Designing a nanobody against a DUF1876 domain-containing protein

An arginine, with its long stem and positively charged tip, projects from a helix of the target, a DUF1876 domain-containing protein from Actinomycetota. The site around it combines nonpolar side chains, aspartates and exposed backbone.

Target sequence: MMKAHFTGQTRDGRTVTWERGEWSGDPTLVRQADALRRDDDSMRGIATAIAAVVGADGQVSEALRQALDGD

Starting nanobody (VHH): QVQLVESGGGLVQAGGSLRLSCAASGNIRRIDSMGWYRQTPGSQRELVATIDAVGGSLAGNTNYVDSVKGRFTISGDNAKNTVYLQMSSLKPEDTAVYYCNLKTPTSVPGLLLGYWGQGTQVTVSS

In silico complex, binder last:
Amino acid sequence: MMKAHFTGQTRDGRTVTWERGEWSGDPTLVRQADALRRDDDSMRGIATAIAAVVGADGQVSEALRQALDGD
Amino acid sequence: QVQLVESGGGLVQAGGSLRLSCAASGNIRRIDSMGWYRQTPGSQRELVATIDAVGGSLAGNTNYVDSVKGRFTISGDNAKNTVYLQMSSLKPEDTAVYYCNLKTPTSVPGLLLGYWGQGTQVTVSS
């Protein structure tokens, strides 16, 4: 979707962001999130990768939460 | 939007007691667990206590950091979507900002997301 902006933050404050097809943030988190994404370019796939990298002790943006808000 | 609001902090003498409360509001579908963490300046948040949800109720397993075992008790009130931390025999080293945490499942099996409150200050004087 055109305005998707997914951000995650680990408990120790490092961040990873996906916006308009580009990663930014902590280089290690970016590499890990991109590797977990593999071939899944969907918004759910991107959101999943970020959530997995930052872990349940971190926090994520509301847009990301909504992308993972399941049935 | 989910919001967590902590209350019950304050100033207390060593040996005293406090009860922290954390009310969760908003559209909460399912809860995996709730808990309390604490943080001093310059450090990461430390886990203090957690309580698991079982069948939608905060009545599952509890877990505590060793330094508070026997002194702190976590409990839940399912009717109010609220978790409590009863703190007894308080020590100056318990001084910190205490944060409430909520973990929820997602549509991805095994993947949890967390929510955090803004924190409540606990200060234990000697």

That arginine is Arg65, and the starting binder meets it with Leu113, Gly114 and Tyr115 of its CDR3 loop. The same loop covers the target's Thr48, Ala51, Ala52, Ala56 and Leu68, and makes polar contacts with target Arg44 and Asp57. Numbering is sequential along each chain rather than by an antibody scheme, and all mutations are in the binder. Every structure and outcome here is a computed prediction about the interface, not a measurement.

1. Q: What happens when p.Tyr115Ala removes the aromatic ring at the end of CDR3? A: Predicted affinity rises sharply, and this variant becomes the current lead. The tyrosine rests against target Arg65, whereas alanine only grazes that residue and Gly58. Meanwhile, binder Thr104 gains a hydrogen bond to Arg65, and binder Trp116 settles against target Gln59. Removing the ring may let its neighbours sit more favorably.

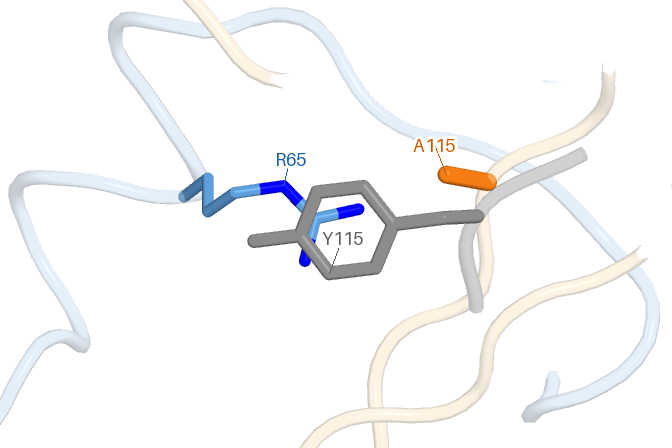
Close-up of p.Tyr115Ala beside target Arg65, with the old side chain gray, the new one orange and the target blue. Only one of the repeated predictions is pictured each time, with dashes for its possible hydrogen bonds; only those that persist from model to model count as bonds in the text.

2. Q: How does p.Arg29Ala/p.Leu113Gln/p.Gly114Asp, spanning CDR1 and CDR3, compare? A: It comes out far behind in the prediction, with no reliable placement on the target. In the current lead, Arg29 forms a salt bridge with target Asp69, Leu113 lies against target Val60 and Arg65, and the Gly114 backbone hydrogen-bonds to that arginine. Losing a charge pair and putting polar groups near a valine could both be costly, but their effects cannot be separated.

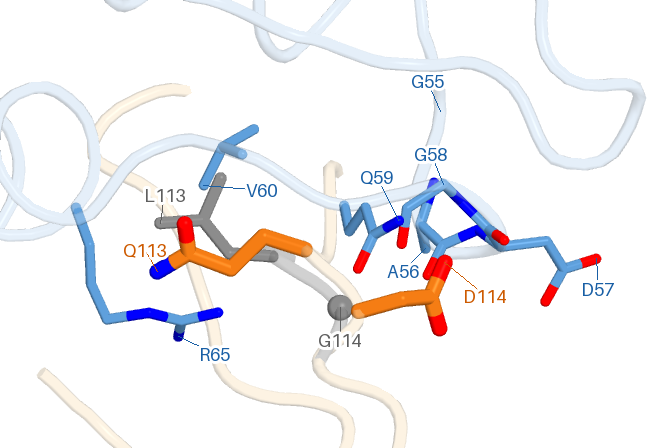
The p.Leu113Gln/p.Gly114Asp mutations, laid onto the earlier design's pose near target Asp57, Val60 and Arg65.

3. Q: What does p.Leu112Met, exchanging one nonpolar CDR3 side chain for another, do? A: The variant underperforms in silico. Leucine sits against target Ala56, while methionine hardly reaches it. A branched side chain may fit this small surface more steadily than a flexible, unbranched one.

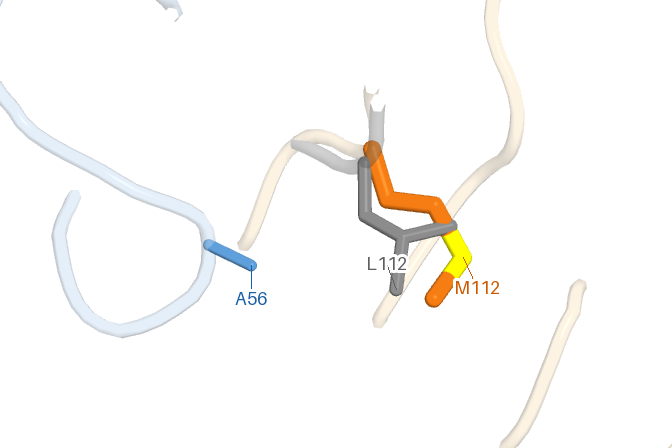
Close-up of p.Leu112Met beside target Ala56.

4. Q: What follows from p.Pro105Gly/p.Ser107Asn/p.Leu111Ile, all in CDR3? A: This variant outperforms the current lead in silico and replaces it, carrying p.Tyr115Ala along. Asn107 loses serine's side-chain hydrogen bond to target Arg44 but keeps the backbone one, along with the bonds to the target's Leu68 backbone. It adds a bond to the backbone of target Gly70 and nestles against Leu68 and Gly70. Ile111 still covers target Thr48 and Ala52, though no longer Ala51, and position 105 makes no lasting contact before or after. In CDR1, Arg30 takes over Arg29's salt bridge to target Asp69 and bonds to the backbone of Asp69 and Gly70. This polar network plausibly helps, although no single mutation can be credited.

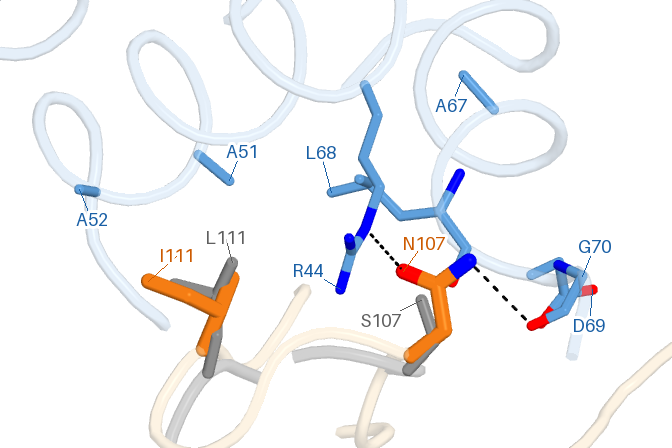
Close-up of p.Ser107Asn/p.Leu111Ile with target Arg44, Ala51, Ala52, Leu68 and Gly70.

5. Q: What if p.Gly114Thr gives this CDR3 glycine a side chain? A: Predicted affinity falls steeply, and no dependable complex emerges. Glycine bonds to target Arg65 through its backbone, which threonine could do in principle. The likely inference is that the loop relies on glycine's small size or unusual backbone freedom here.

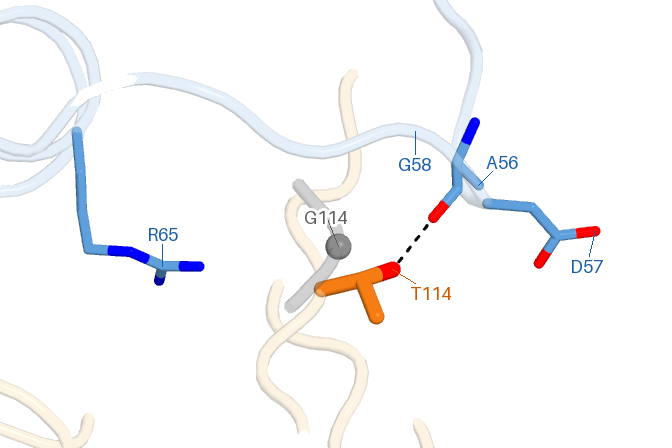
Close-up of p.Gly114Thr with target Ala56, Asp57, Gly58 and Arg65.

6. Q: How does p.Arg29His/p.Thr106Asp/p.Val108Tyr fare? A: It is far inferior by the score, and its position on the target is uncertain. In the current lead, Arg29 bonds to the backbone of target Asp69 and pairs with Asp71, Thr106 touches target Leu68, and Val108 leans on target Arg44. Less positive charge near the aspartates, an acid against leucine and a bulky ring are all possible causes.

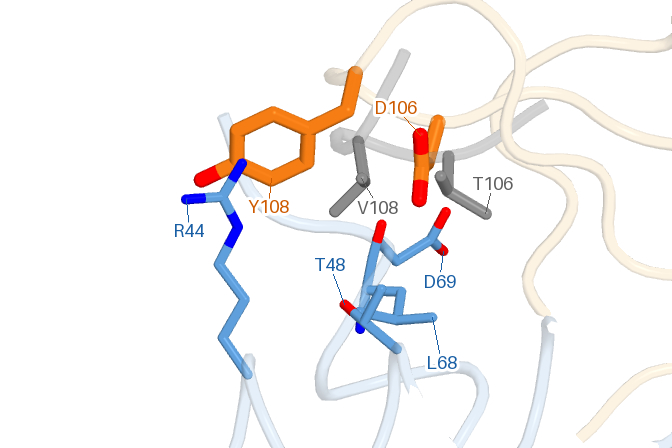
The p.Thr106Asp/p.Val108Tyr mutations, laid onto the earlier design's pose near target Arg44, Thr48, Leu68 and Asp69.

7. Q: What is the effect of p.Asn107Thr/p.Leu112Met/p.Leu113Val in CDR3? A: The variant comes out behind in the prediction. Thr107 bonds to target Arg44 and Leu68 much as serine does, but both this position and binder Arg30 lose their bonds to target Gly70. The shorter Val113 reaches target Val60 but not Arg65, while Met112 stays against target Ala56. The lost contacts may explain the decline, though p.Leu112Met also underperforms on its own.

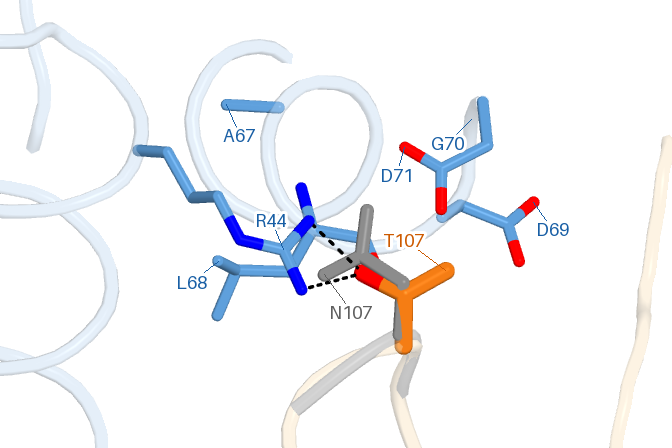
Close-up of p.Asn107Thr with target Arg44, Leu68, Asp69 and Gly70.

8. Q: What happens when p.Arg29Lys swaps one positive CDR1 residue for another? A: Predicted affinity is about unchanged, and the current lead stays. Lysine still touches target Asp69, but lacks arginine's hydrogen bond to that residue's backbone and its salt bridge with target Asp71. Those bonds therefore seem to contribute little.

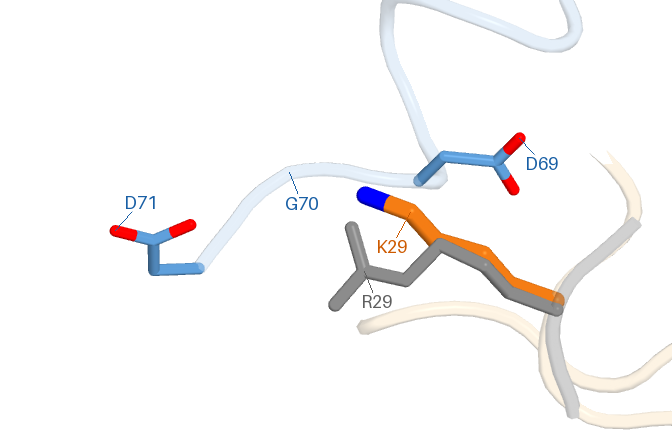
Close-up of p.Arg29Lys with target Asp69, Gly70 and Asp71.

9. Q: What does p.Ile111Lys do in CDR3? A: It underperforms by a wide margin in silico, leaving no trustworthy bound arrangement. Isoleucine covers Thr48 and Ala52 on a target helix. Neither offers a negative charge, so lysine would probably pay for shedding its water and get little in return.

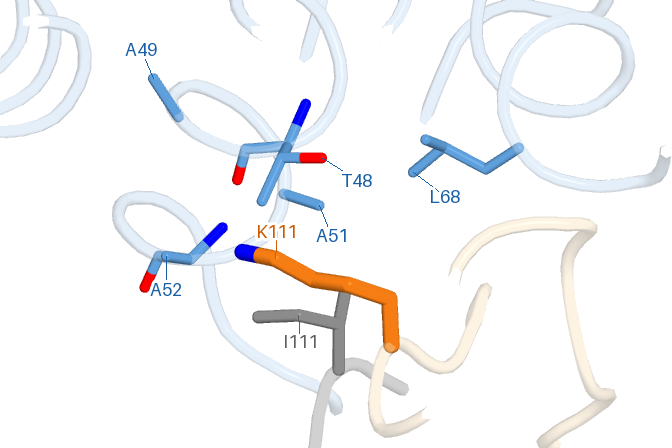
The p.Ile111Lys mutation, laid onto the earlier design's pose near target Thr48, Ala51, Ala52 and Leu68.

10. Q: Where does p.Arg29Lys/p.Lys103Met/p.Asn107Tyr leave the design? A: It lands far behind in the prediction and cannot be placed with confidence. Methionine cannot reproduce Lys103's salt bridge with target Asp57, and tyrosine may be too large for Asn107's place beside target Leu68 and Gly70. Since p.Arg29Lys alone is about neutral, suspicion falls on the CDR3 mutations, singly or together.

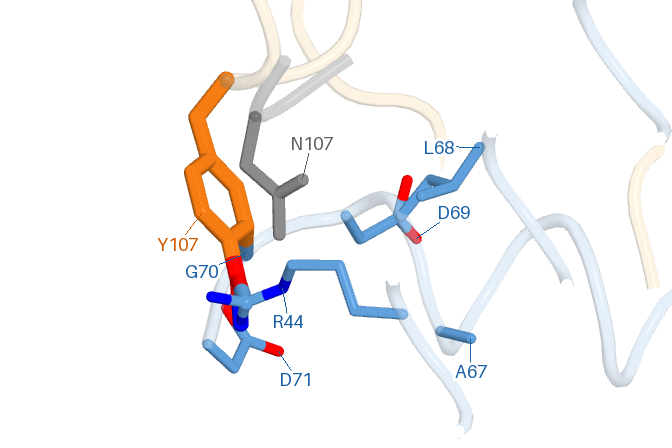
Close-up of p.Asn107Tyr with target Arg44, Leu68, Asp69 and Gly70.

11. Q: How does p.Asn107Trp/p.Val108Tyr/p.Gly114Asp compare? A: Predicted affinity falls a long way, with no convincing docked structure. Each mutation enlarges a CDR3 residue already touching the target: Asn107 at target Leu68 and Gly70, Val108 at target Arg44, and Gly114 at target Arg65. Crowding is a reasonable guess, and losing the glycine might be enough by itself.

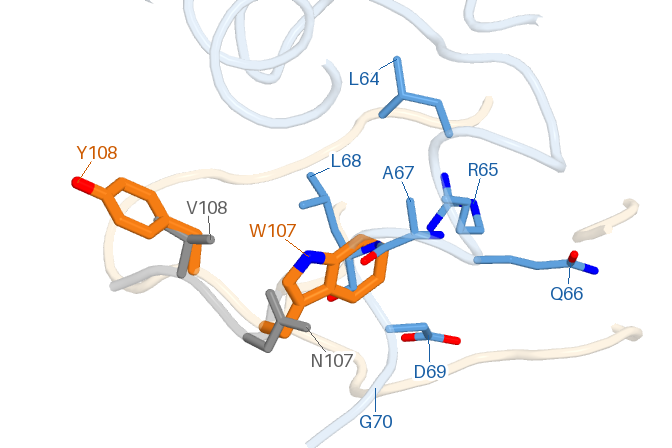
The p.Asn107Trp/p.Val108Tyr mutations, laid onto the earlier design's pose along target Leu64 to Gly70.

12. Q: What comes of p.Asn107Phe/p.Val108Glu/p.Leu112Trp? A: By the score it is greatly inferior, and how it would sit is unresolved. Phenylalanine's side chain cannot hydrogen-bond to the target backbone as asparagine's does, and tryptophan is much bulkier than the leucine on target Ala56. Glutamate might in principle pair with target Arg44, but any such benefit does not rescue the combination.

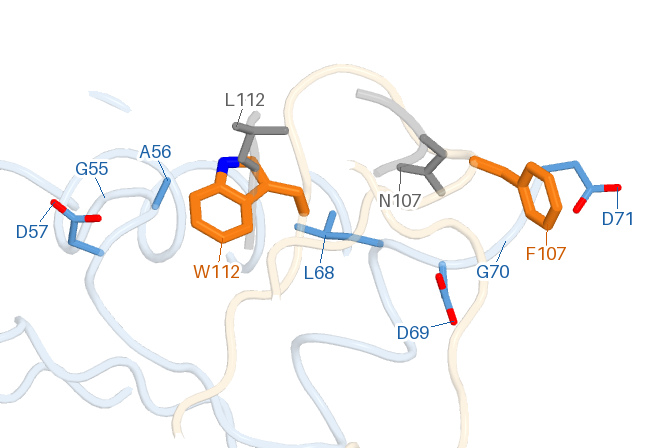
The p.Asn107Phe/p.Leu112Trp mutations, laid onto the earlier design's pose near target Ala56, Asp57, Leu68 and Gly70.

13. Q: What is the result of p.Asn107Asp/p.Leu113Ile/p.Gly114Pro? A: The variant underperforms heavily in silico. Asp107 forms a salt bridge with target Arg44 but gives up asparagine's hydrogen bonds, and binder Arg30 lets go of target Asp69 and Gly70. Ile113 shifts from target Val60 to Leu68 while staying on Arg65, and Pro114 keeps the backbone bond to Arg65 and presses on target Ala56, Gly58 and Val60. Other contacts appear too, including a bond from binder framework residue Tyr37 to target Asp57. These gains apparently fail to offset the lost polar network, or perhaps strain from the rigid proline.

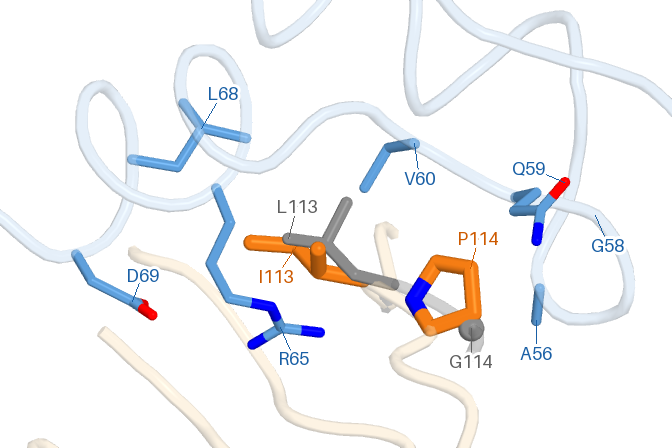
Close-up of p.Leu113Ile/p.Gly114Pro with target Ala56, Gly58, Val60, Arg65 and Leu68.

14. Q: How does p.Asn27Thr/p.Gly114Gln/p.Ala115Leu fare? A: It comes out far behind in the prediction, without a credible binding geometry. In the current lead, CDR1's Asn27 only brushes target Asp69, and Ala115 scarcely meets target Gly58 and Arg65. Replacing Gly114, whose backbone bonds to that arginine, is the likeliest cause, though renewed bulk at position 115 may add to it.

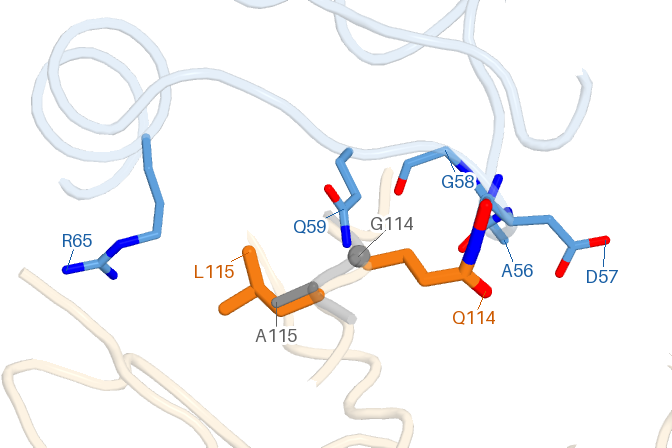
Close-up of p.Gly114Gln/p.Ala115Leu with target Asp57, Gly58, Gln59 and Arg65.

15. Q: What happens with p.Asn27Ile/p.Leu113Phe/p.Gly114Glu? A: There is a large fall in predicted affinity, and the binder finds no well-supported position. Asn27 has little contact to lose, but phenylalanine may fit poorly where Leu113 meets target Val60 and Arg65. Glutamate both displaces the glycine and could bring negative charge near target Asp57. The share of each mutation is unknown.

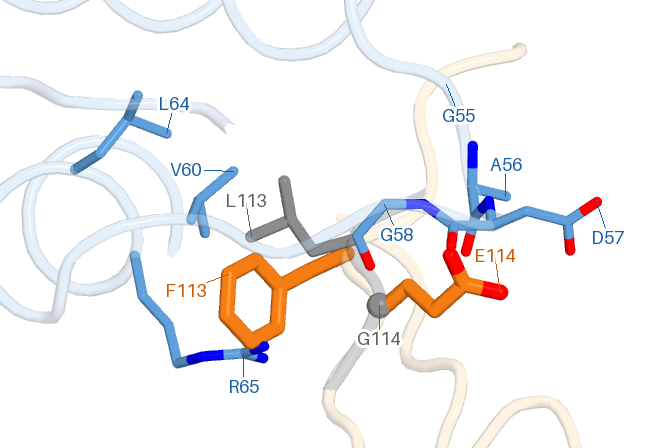
The p.Leu113Phe/p.Gly114Glu mutations, laid onto the earlier design's pose near target Asp57, Val60, Leu64 and Arg65.

16. Q: What does p.Lys103Leu/p.Asn107Trp/p.Ile111Met do in CDR3? A: This variant is far inferior by the score, and its complex is too uncertain to interpret. Leucine removes the charge that pairs with target Asp57, tryptophan replaces a compact hydrogen-bonding partner of target Leu68 and Gly70, and methionine changes the shape offered to target Thr48 and Ala52. Any of these could contribute.

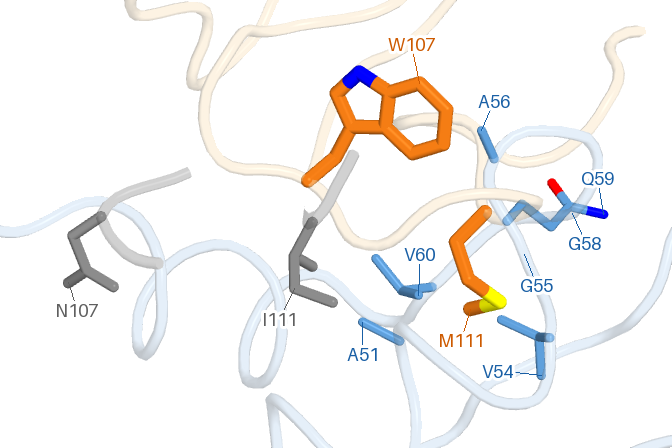
The p.Asn107Trp/p.Ile111Met mutations, laid onto the earlier design's pose with target Ala51, Val54, Ala56 and Val60.

The best design overall is variant 4, which carries p.Pro105Gly/p.Ser107Asn/p.Leu111Ile/p.Tyr115Ala. It comes out far ahead of the starting nanobody in the prediction, and its interface is modelled with moderate confidence.

Final sequence: QVQLVESGGGLVQAGGSLRLSCAASGNIRRIDSMGWYRQTPGSQRELVATIDAVGGSLAGNTNYVDSVKGRFTISGDNAKNTVYLQMSSLKPEDTAVYYCNLKTGTNVPGILLGAWGQGTQVTVSS

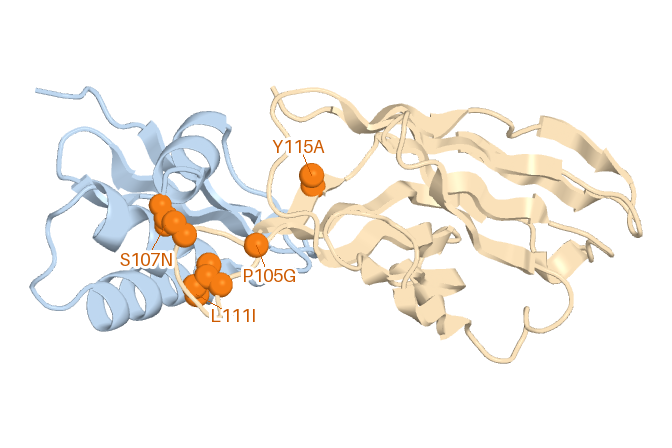
The whole final complex, with the target pale blue, the binder pale orange and the side chains that differ from the start as orange spheres.

Against this target, the predictions favor a CDR3 that combines hydrogen bonds with compact nonpolar packing. Around target Arg65, they favor leucine at binder position 113, glycine at 114 and alanine rather than tyrosine at 115, with Thr104 supplying a hydrogen bond. Branched nonpolar side chains suit the small residues nearby: Ile111 on target Thr48 and Ala52, and Leu112 on target Ala56.

At the polar edges, the favored design has Asn107 bonding to target Arg44, Leu68 and Gly70, Arg30 pairing with target Asp69, and Lys103 pairing with target Asp57, beside the binder's framework Trp116. None of these is tested alone, so their individual importance is inferred. Binder position 29 accepts arginine or lysine.

The predictions argue most directly against threonine at binder position 114, lysine at 111 and, less severely, methionine at 112. Every combination that replaces Gly114, puts an aromatic ring at 107 or removes the charge at 103 also falls far behind, so these changes too look best avoided.